The starting design was a 65-residue helical minibinder directed against a PadR family transcriptional regulator from Bacillota.

Target sequence: MDGHDARKPNAPCVQGRMAKFMEPCLLLLLRGQRSHGYELMERLGDLGFEGTSSDMATLYRTLRQLEDDGMVLSEWEEGSQGPKKRVYELTEDGLILLENWALVIKENRDRLARFLVKYEQ

Starting binder sequence: MVEELIKKYGEGLSEEDIELIRRLAPYMSEPALKQFILSWRNGRTKLFKYWKREAEAFLEEIESQ

Folding the sequences together gives this model.
Amino acid sequence: MDGHDARKPNAPCVQGRMAKFMEPCLLLLLRGQRSHGYELMERLGDLGFEGTSSDMATLYRTLRQLEDDGMVLSEWEEGSQGPKKRVYELTEDGLILLENWALVIKENRDRLARFLVKYEQ
Amino acid sequence: MVEELIKKYGEGLSEEDIELIRRLAPYMSEPALKQFILSWRNGRTKLFKYWKREAEAFLEEIESQ
């Protein structure tokens, strides 16, 4: 059943922040490089987003939302022998959004660092 | 700090958007809040709308819980 008391409190500040990091990570992976969706999923694993098998649906939903917002563009890649694949790339607004995310992520990193300094005292 | 940012960079913002920014200010650093307001000042309409939607969703979640 869905009684979540024992599961909700395990590292919520870290897990909550990690759950919100797919968007900035996708923006980062698209900086300077066009990619299609399952290539992006592999590269997310390299950034430490391993361990959930359901992330492809979340990935494509996030990319669609970013495109609707004007932060990424996509087009069908022409293939002579296979099904078409969507290729994604960052827009100028998407790059600025990534820079804004980097500022927020740095602030979060500094907050967590201050916590550990106090913990280790 | 938020009133100075609005005065300096917020020309033309609607009263609704100003109030949203004020409600958001306790939860954001000054540099991050400045980036939100600057997206308006610099004419980044899609980016400003993105931040506005994110701010509204954030405030709704914390104020409802």

All structures and binding effects described here were predicted by computation, and none was measured in a laboratory.

The binder sat on the target mainly through its third and fourth helices. At one end, its Ser29 hydrogen-bonded to target Glu107, while Pro31 and Gln35 rested on target Leu103 and Asn100, respectively. Binder Arg44, in the loop between the helices, formed salt bridges with target Glu92 and Asp93. On helix 4, Leu47 covered target Met71, Ile96 and Leu97, Tyr50 hydrogen-bonded to target Glu23, Trp51 lay against target Asn100, and Arg53 paired with target Asp69. Each round mutated the best design so far, termed the parent.

## Round 1: R44N and L47K

Together, R44N and L47K were predicted to be strongly deleterious, and the variant could not be placed reliably on the target. Asparagine lacked the charge that had paired with target Glu92 and Asp93, and lysine brought a charge to the hydrophobic patch around target Met71. Either could have been responsible.

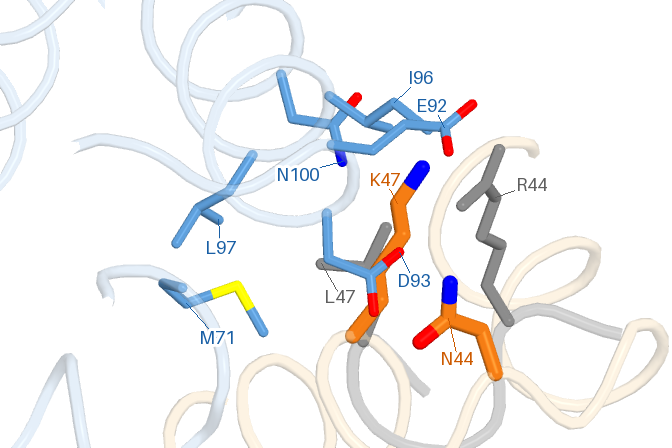
L47K and R44N overlaid on the parent's pose, with old side chains in gray, new ones in orange and target residues, including Met71, Glu92 and Asp93, in blue. Throughout, dashed lines are the polar contacts of just the one model drawn; the description keeps to bonds found in a majority of the models.

## Round 2: A32W

The predicted effect of A32W was positive. The helix 3 alanine had only grazed target Leu103 and Val104, whereas tryptophan lay against target Asn100 and hydrogen-bonded to it. The longer reach probably outweighed the packing lost between binder Tyr50 and target Glu23 as the binder moved. This variant became the parent.

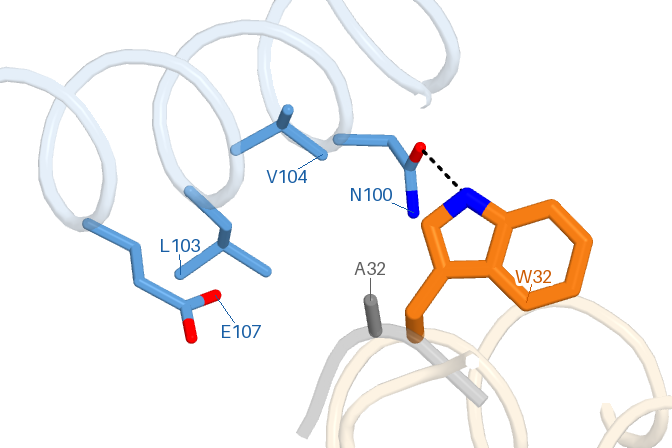
A32W beside target Asn100, Leu103 and Val104.

## Round 3: W40H and W51F

The variant carrying W40H and W51F outperformed the parent in silico, and both mutations were kept. Phe51 touched target Leu97 and Asn100, as tryptophan had, and position 40 made no lasting contact in either form. The smaller ring may have let the binder resettle, bringing its Leu47 against target Asp93, but neither mutation was tested alone.

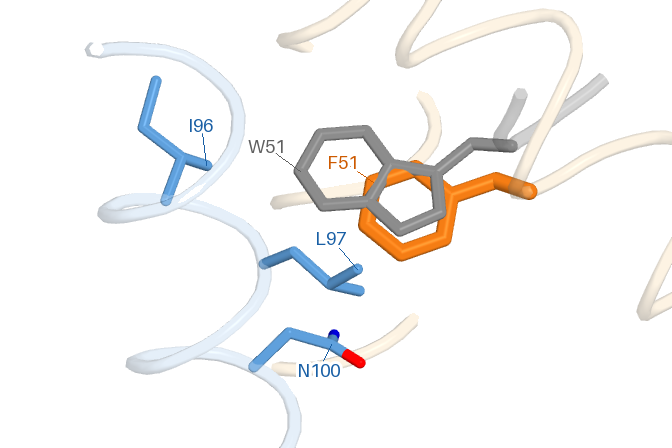
W51F with target Ile96, Leu97 and Asn100.

## Round 4: Q35K, L47V and E54N

With Q35K, L47V and E54N, the modelled interaction became much weaker, and no dependable binding mode emerged. Valine may have been too short to replace leucine against target Met71 and Ile96. However, the glutamine on target Asn100 and a glutamate that skimmed target Lys20 were also replaced, leaving the cause unresolved.

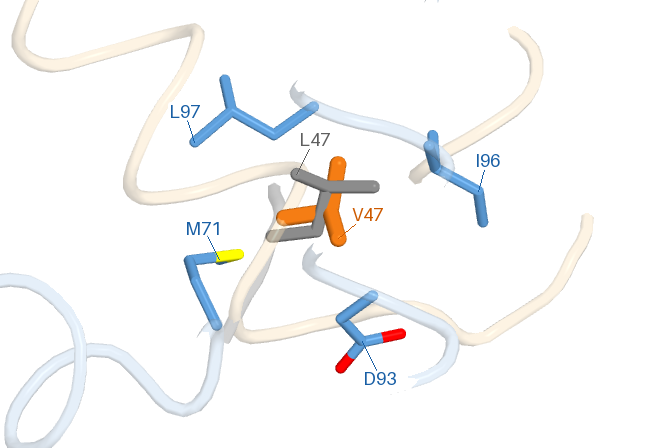
L47V with target Met71, Asp93, Ile96 and Leu97.

## Round 5: P26D, M28W and L47M

The combination of P26D, M28W and L47M was predicted to be neutral and was not retained. Methionine, flexible and hydrophobic, preserved leucine's contacts with target Met71, Asp93 and Ile96, while loop positions 26 and 28 remained unengaged. Gains and losses elsewhere apparently balanced: binder Trp32, for example, reached target Leu97 and Trp101 but lost its hydrogen bond.

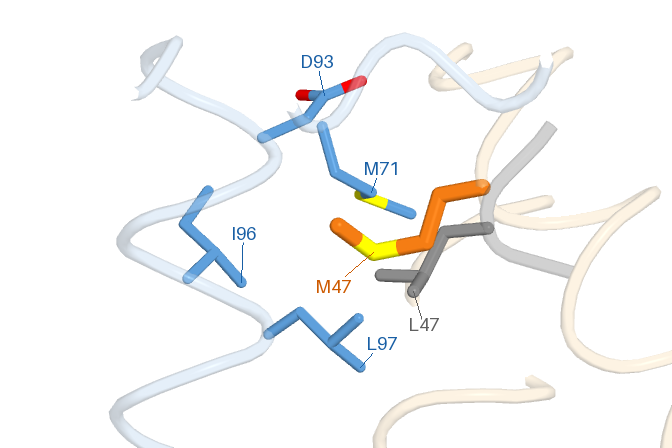
L47M with target Met71, Asp93, Ile96 and Leu97.

## Round 6: R44Y

R44Y alone had a large negative predicted effect. Tyrosine still lay against target Glu92, Asp93 and Ile96 and hydrogen-bonded to Glu92, but the salt bridges disappeared. Filling the space therefore seemed insufficient where neighbouring carboxylates called for a positive partner.

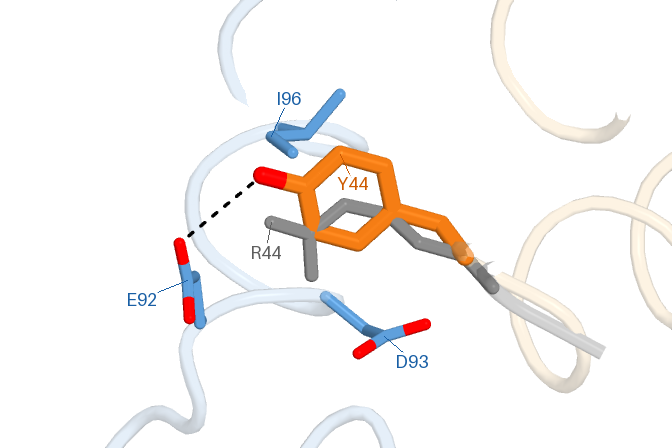
R44Y beside target Glu92, Asp93 and Ile96.

## Round 7: R53L

R53L was predicted to be harmful. Arginine had reached from helix 4 to form a salt bridge with target Asp69, whereas the shorter, uncharged leucine found no stable partner and the binder shifted. Loss of the ion pair was the likely cause.

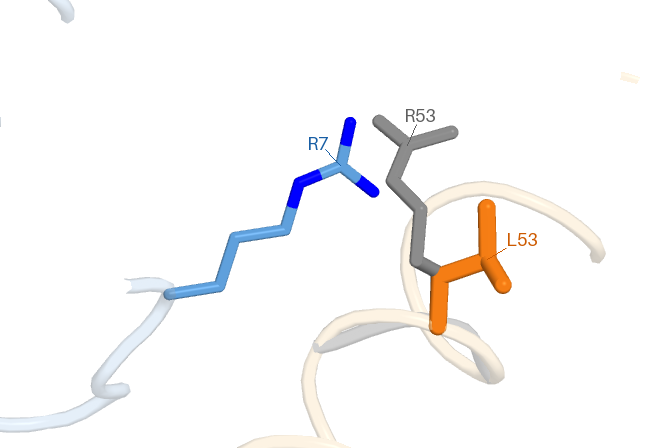
R53L near target Arg7, with the parent overlaid on the new pose.

## Round 8: W32S, Q35F and R44H

The W32S, Q35F and R44H variant underperformed severely in silico. Ser32 lost tryptophan's hydrogen bond to target Asn100, and the mostly neutral His44 offered a hydrogen bond to target Asp93 in place of the salt bridges. These losses probably dominated, although Phe35 spread across target Ile96, Glu99, Asn100 and Leu103.

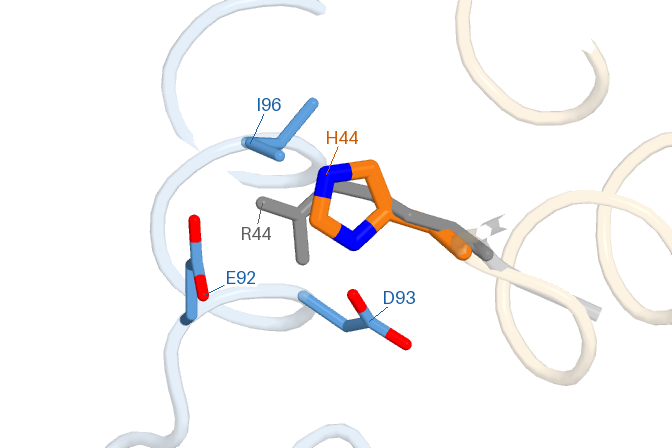
R44H beside target Glu92, Asp93 and Ile96.

## Round 9: R53K

R53K made the modelled interaction weaker. Lysine kept the salt bridge to target Asp69, so the contacts did not explain the decline. Since the binder also moved, arginine's length or flat guanidinium group may have mattered in addition to its charge.

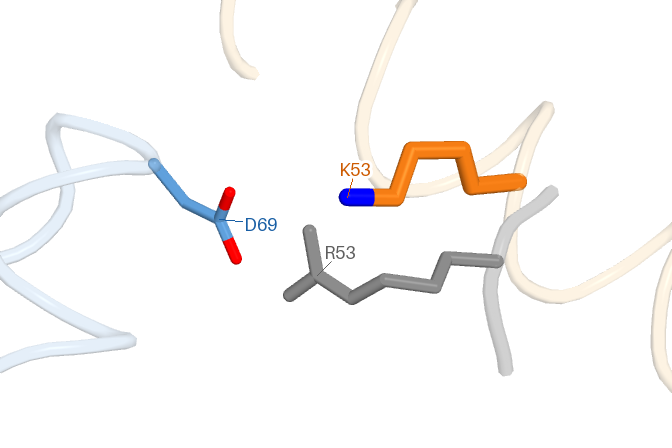
R53K with target Asp69.

## Round 10: W32S, R44S and Y50V

Combining W32S, R44S and Y50V was predicted to be highly deleterious and left the binder's position uncertain. The smaller side chains presumably could not replace the bonds from Trp32 to target Asn100, from Arg44 to the acidic pair, or from Tyr50 to target Glu23. The tyrosine ring had also covered target Met71 and Leu97.

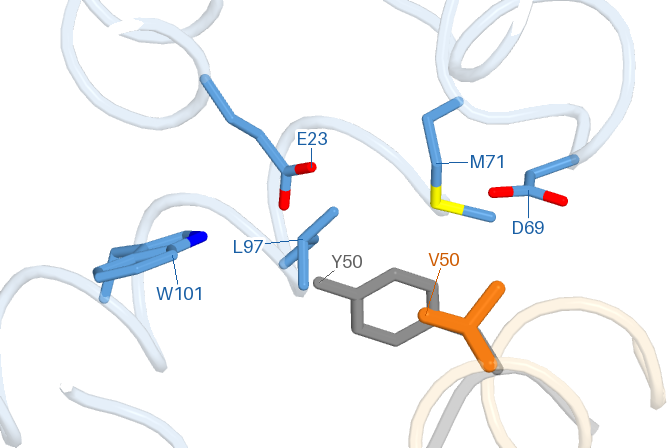
Y50V among target Glu23, Asp69, Met71, Leu97 and Trp101.

## Round 11: L47E, F51L and E54L

The predicted effect of L47E, F51L and E54L was strongly negative, with no credible complex obtained. Glutamate at position 47 would have faced the target's hydrophobic Met71 and Ile96 and like-charged Asp93, a plausible mismatch. Removing the Phe51 ring from target Leu97 and Asn100 may have contributed.

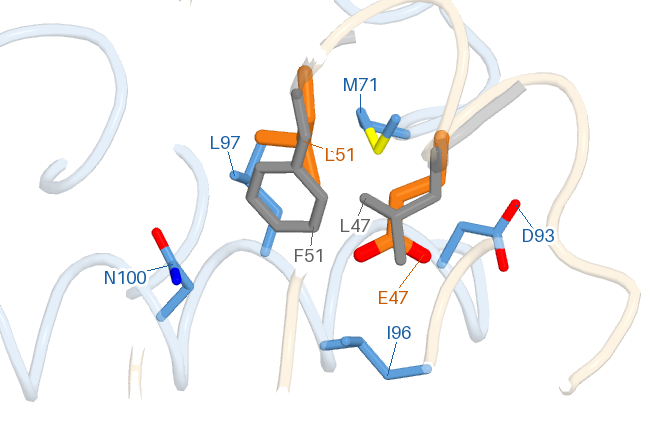
L47E and F51L overlaid on the parent's pose, near target Met71, Asp93, Leu97 and Asn100.

## Round 12: P31H and E61A

Paired, P31H and E61A underperformed the parent in silico. His31 kept proline's contact with target Leu103 and hydrogen-bonded to target Asn100, but binder Trp32 lost its hold on that asparagine, suggesting competition for one partner. Position 61 had no persistent contact, though an indirect effect could not be excluded.

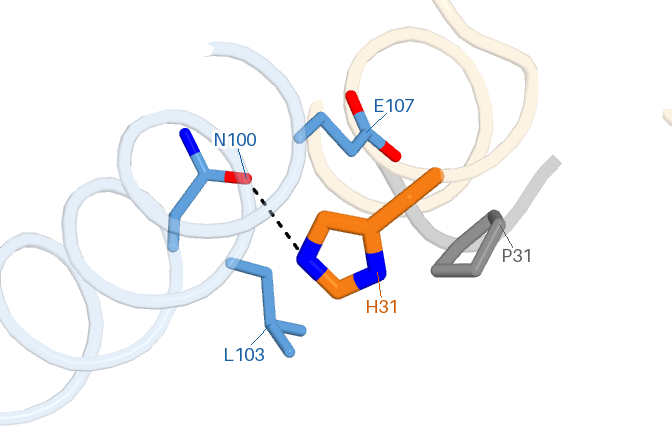
P31H with target Asn100, Leu103 and Glu107.

## Round 13: Y27F, W32P and R44E

Y27F, W32P and R44E greatly weakened the modelled interaction. Glu44 placed a negative charge near target Asp93, probably turning attraction into repulsion. Pro32 touched target Leu103 and Val104 and made a backbone hydrogen bond to Asn100, but may have strained helix 3. Position 27 stayed out of the interface.

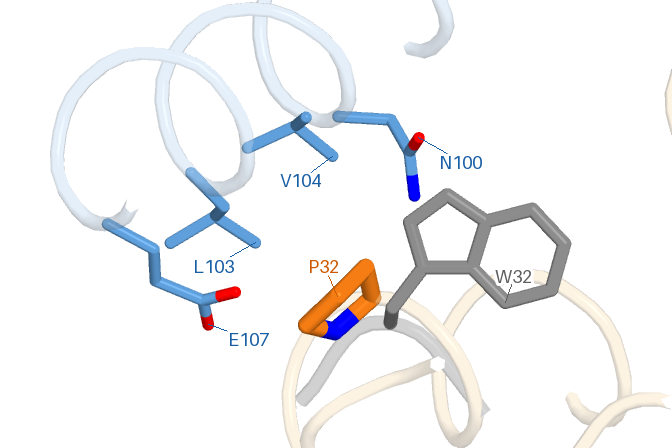
W32P with target Asn100, Leu103 and Val104.

## Round 14: M1Y, R44A and F58M

The set of M1Y, R44A and F58M was predicted to be very harmful, and no well-defined placement was found. Alanine could not pair with target Glu92 and Asp93, the likeliest explanation given round 6. Replacing Phe58, which had touched target Cys13, may also have mattered; Met1 had lacked a regular partner.

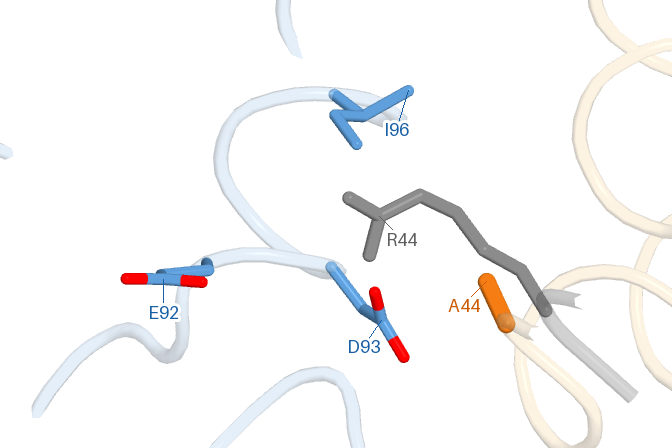
R44A beside target Glu92, Asp93 and Ile96.

## Round 15: Y27V, P31H and Q35F

Y27V, P31H and Q35F were jointly predicted to be beneficial, and the variant replaced the round 3 parent. Where glutamine had met only target Asn100, Phe35 also covered Ile96, Glu99 and Leu103. His31 stayed on target Leu103 and this time hydrogen-bonded to target Glu107. Val27 remained unengaged, and binder Trp32 lost its packing against Asn100. Broader coverage of the target helix plausibly explained the gain, although no mutation was isolated.

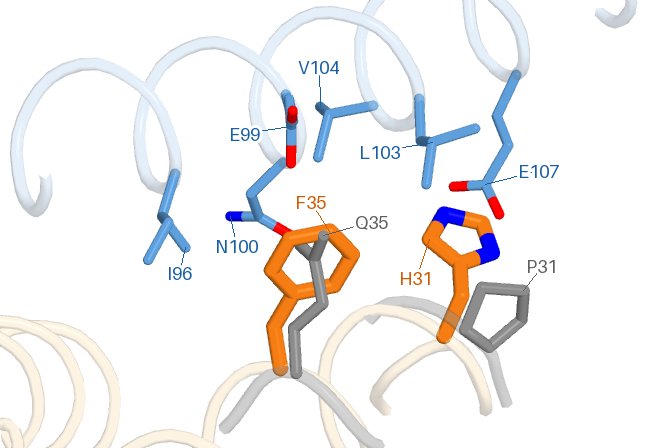
Q35F and P31H along target Ile96, Glu99, Asn100, Leu103 and Glu107.

## Round 16: K8E and A55G

K8E with A55G was predicted to be harmless but offered no advantage, so the parent stood. Neither site, on helices 1 and 4 respectively, engaged the target before or after. The binder shifted, with Trp32 gaining target Val104 while Leu47 and Tyr50 lost some packing.

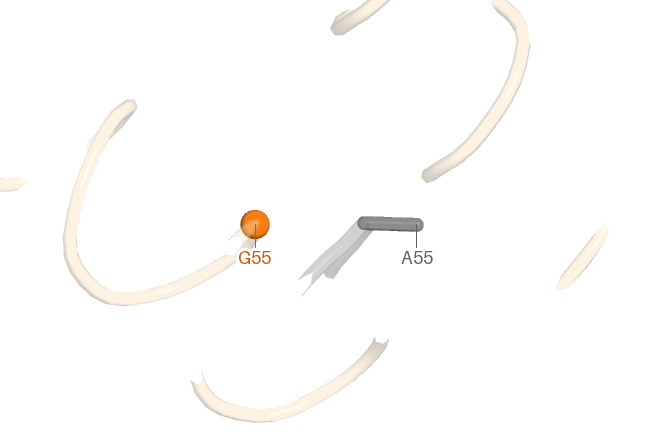
A55G, with no target residue close enough to be drawn.

## Round 17: K8E and I62Q

The modelled interaction was essentially unchanged by K8E and I62Q, and neither was carried forward. Both positions lacked lasting target contacts, which probably explained why a charge reversal and a polar replacement were tolerated.

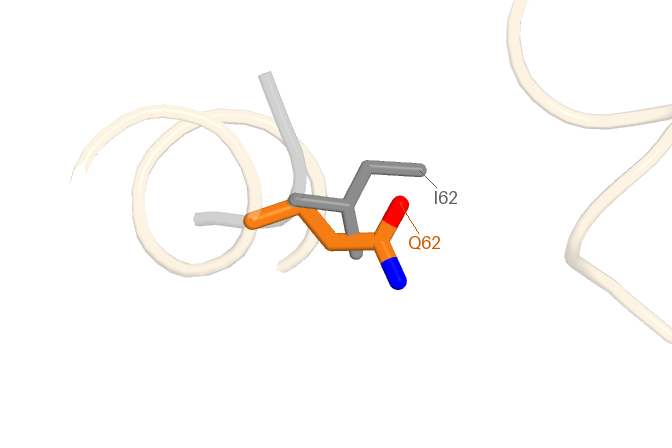
I62Q, with no target residue within drawing range.

## Round 18: H31P and R44K

H31P with R44K underperformed the parent in silico by a wide margin. Proline kept contact with target Leu103 but gave up the hydrogen bond to Glu107. Lysine preserved the salt bridges but lost arginine's packing against target Asp93 and Ile96. Charge alone may thus have been insufficient at position 44, although the two effects could not be separated.

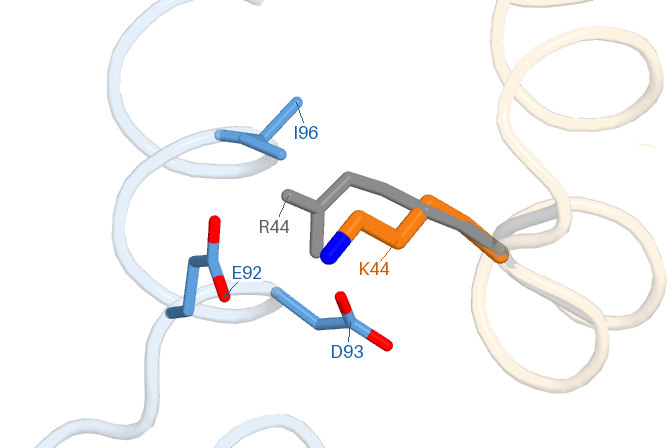
R44K near target Glu92, Asp93 and Ile96, with the parent overlaid on the new pose.

## The resulting design

The best design was that of round 15, which carried Y27V, P31H, A32W, Q35F, W40H and W51F. It far outperformed the starting design in silico, and its interface was predicted with confidence.

Final binder sequence: MVEELIKKYGEGLSEEDIELIRRLAPVMSEHWLKFFILSHRNGRTKLFKYFKREAEAFLEEIESQ

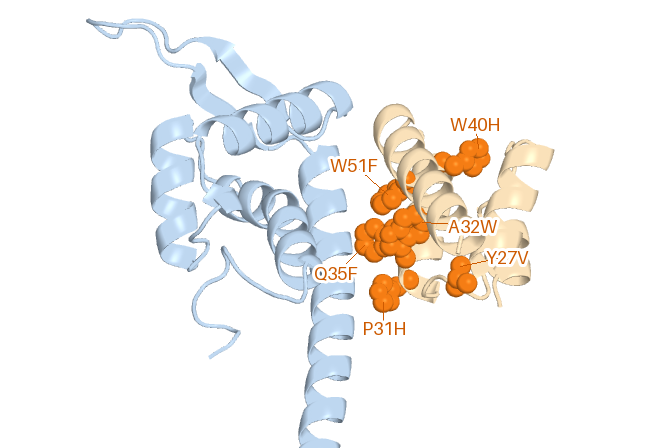
The final complex, with the target in pale blue, the binder in pale orange and side chains that differ from the start as orange spheres.

Overall, the predictions favored a hydrophobic centre flanked by arginines: binder Arg44 against target Glu92 and Asp93, and binder Arg53 against target Asp69. Between them, the preferred designs had leucine at position 47 (methionine was tolerated) on target Met71 and Ile96, tyrosine at 50 reaching target Glu23, and phenylalanine at 51 on target Leu97 and Asn100. On helix 3, they had tryptophan at 32, with phenylalanine at 35 and histidine at 31 together covering the target helix from Ile96 to Glu107.

The predictions disfavored every variant that replaced either arginine, even with lysine. They also argued against charged or shorter residues at position 47 and against losing the aromatic rings at 50 and 51, although that evidence came only from combined mutations.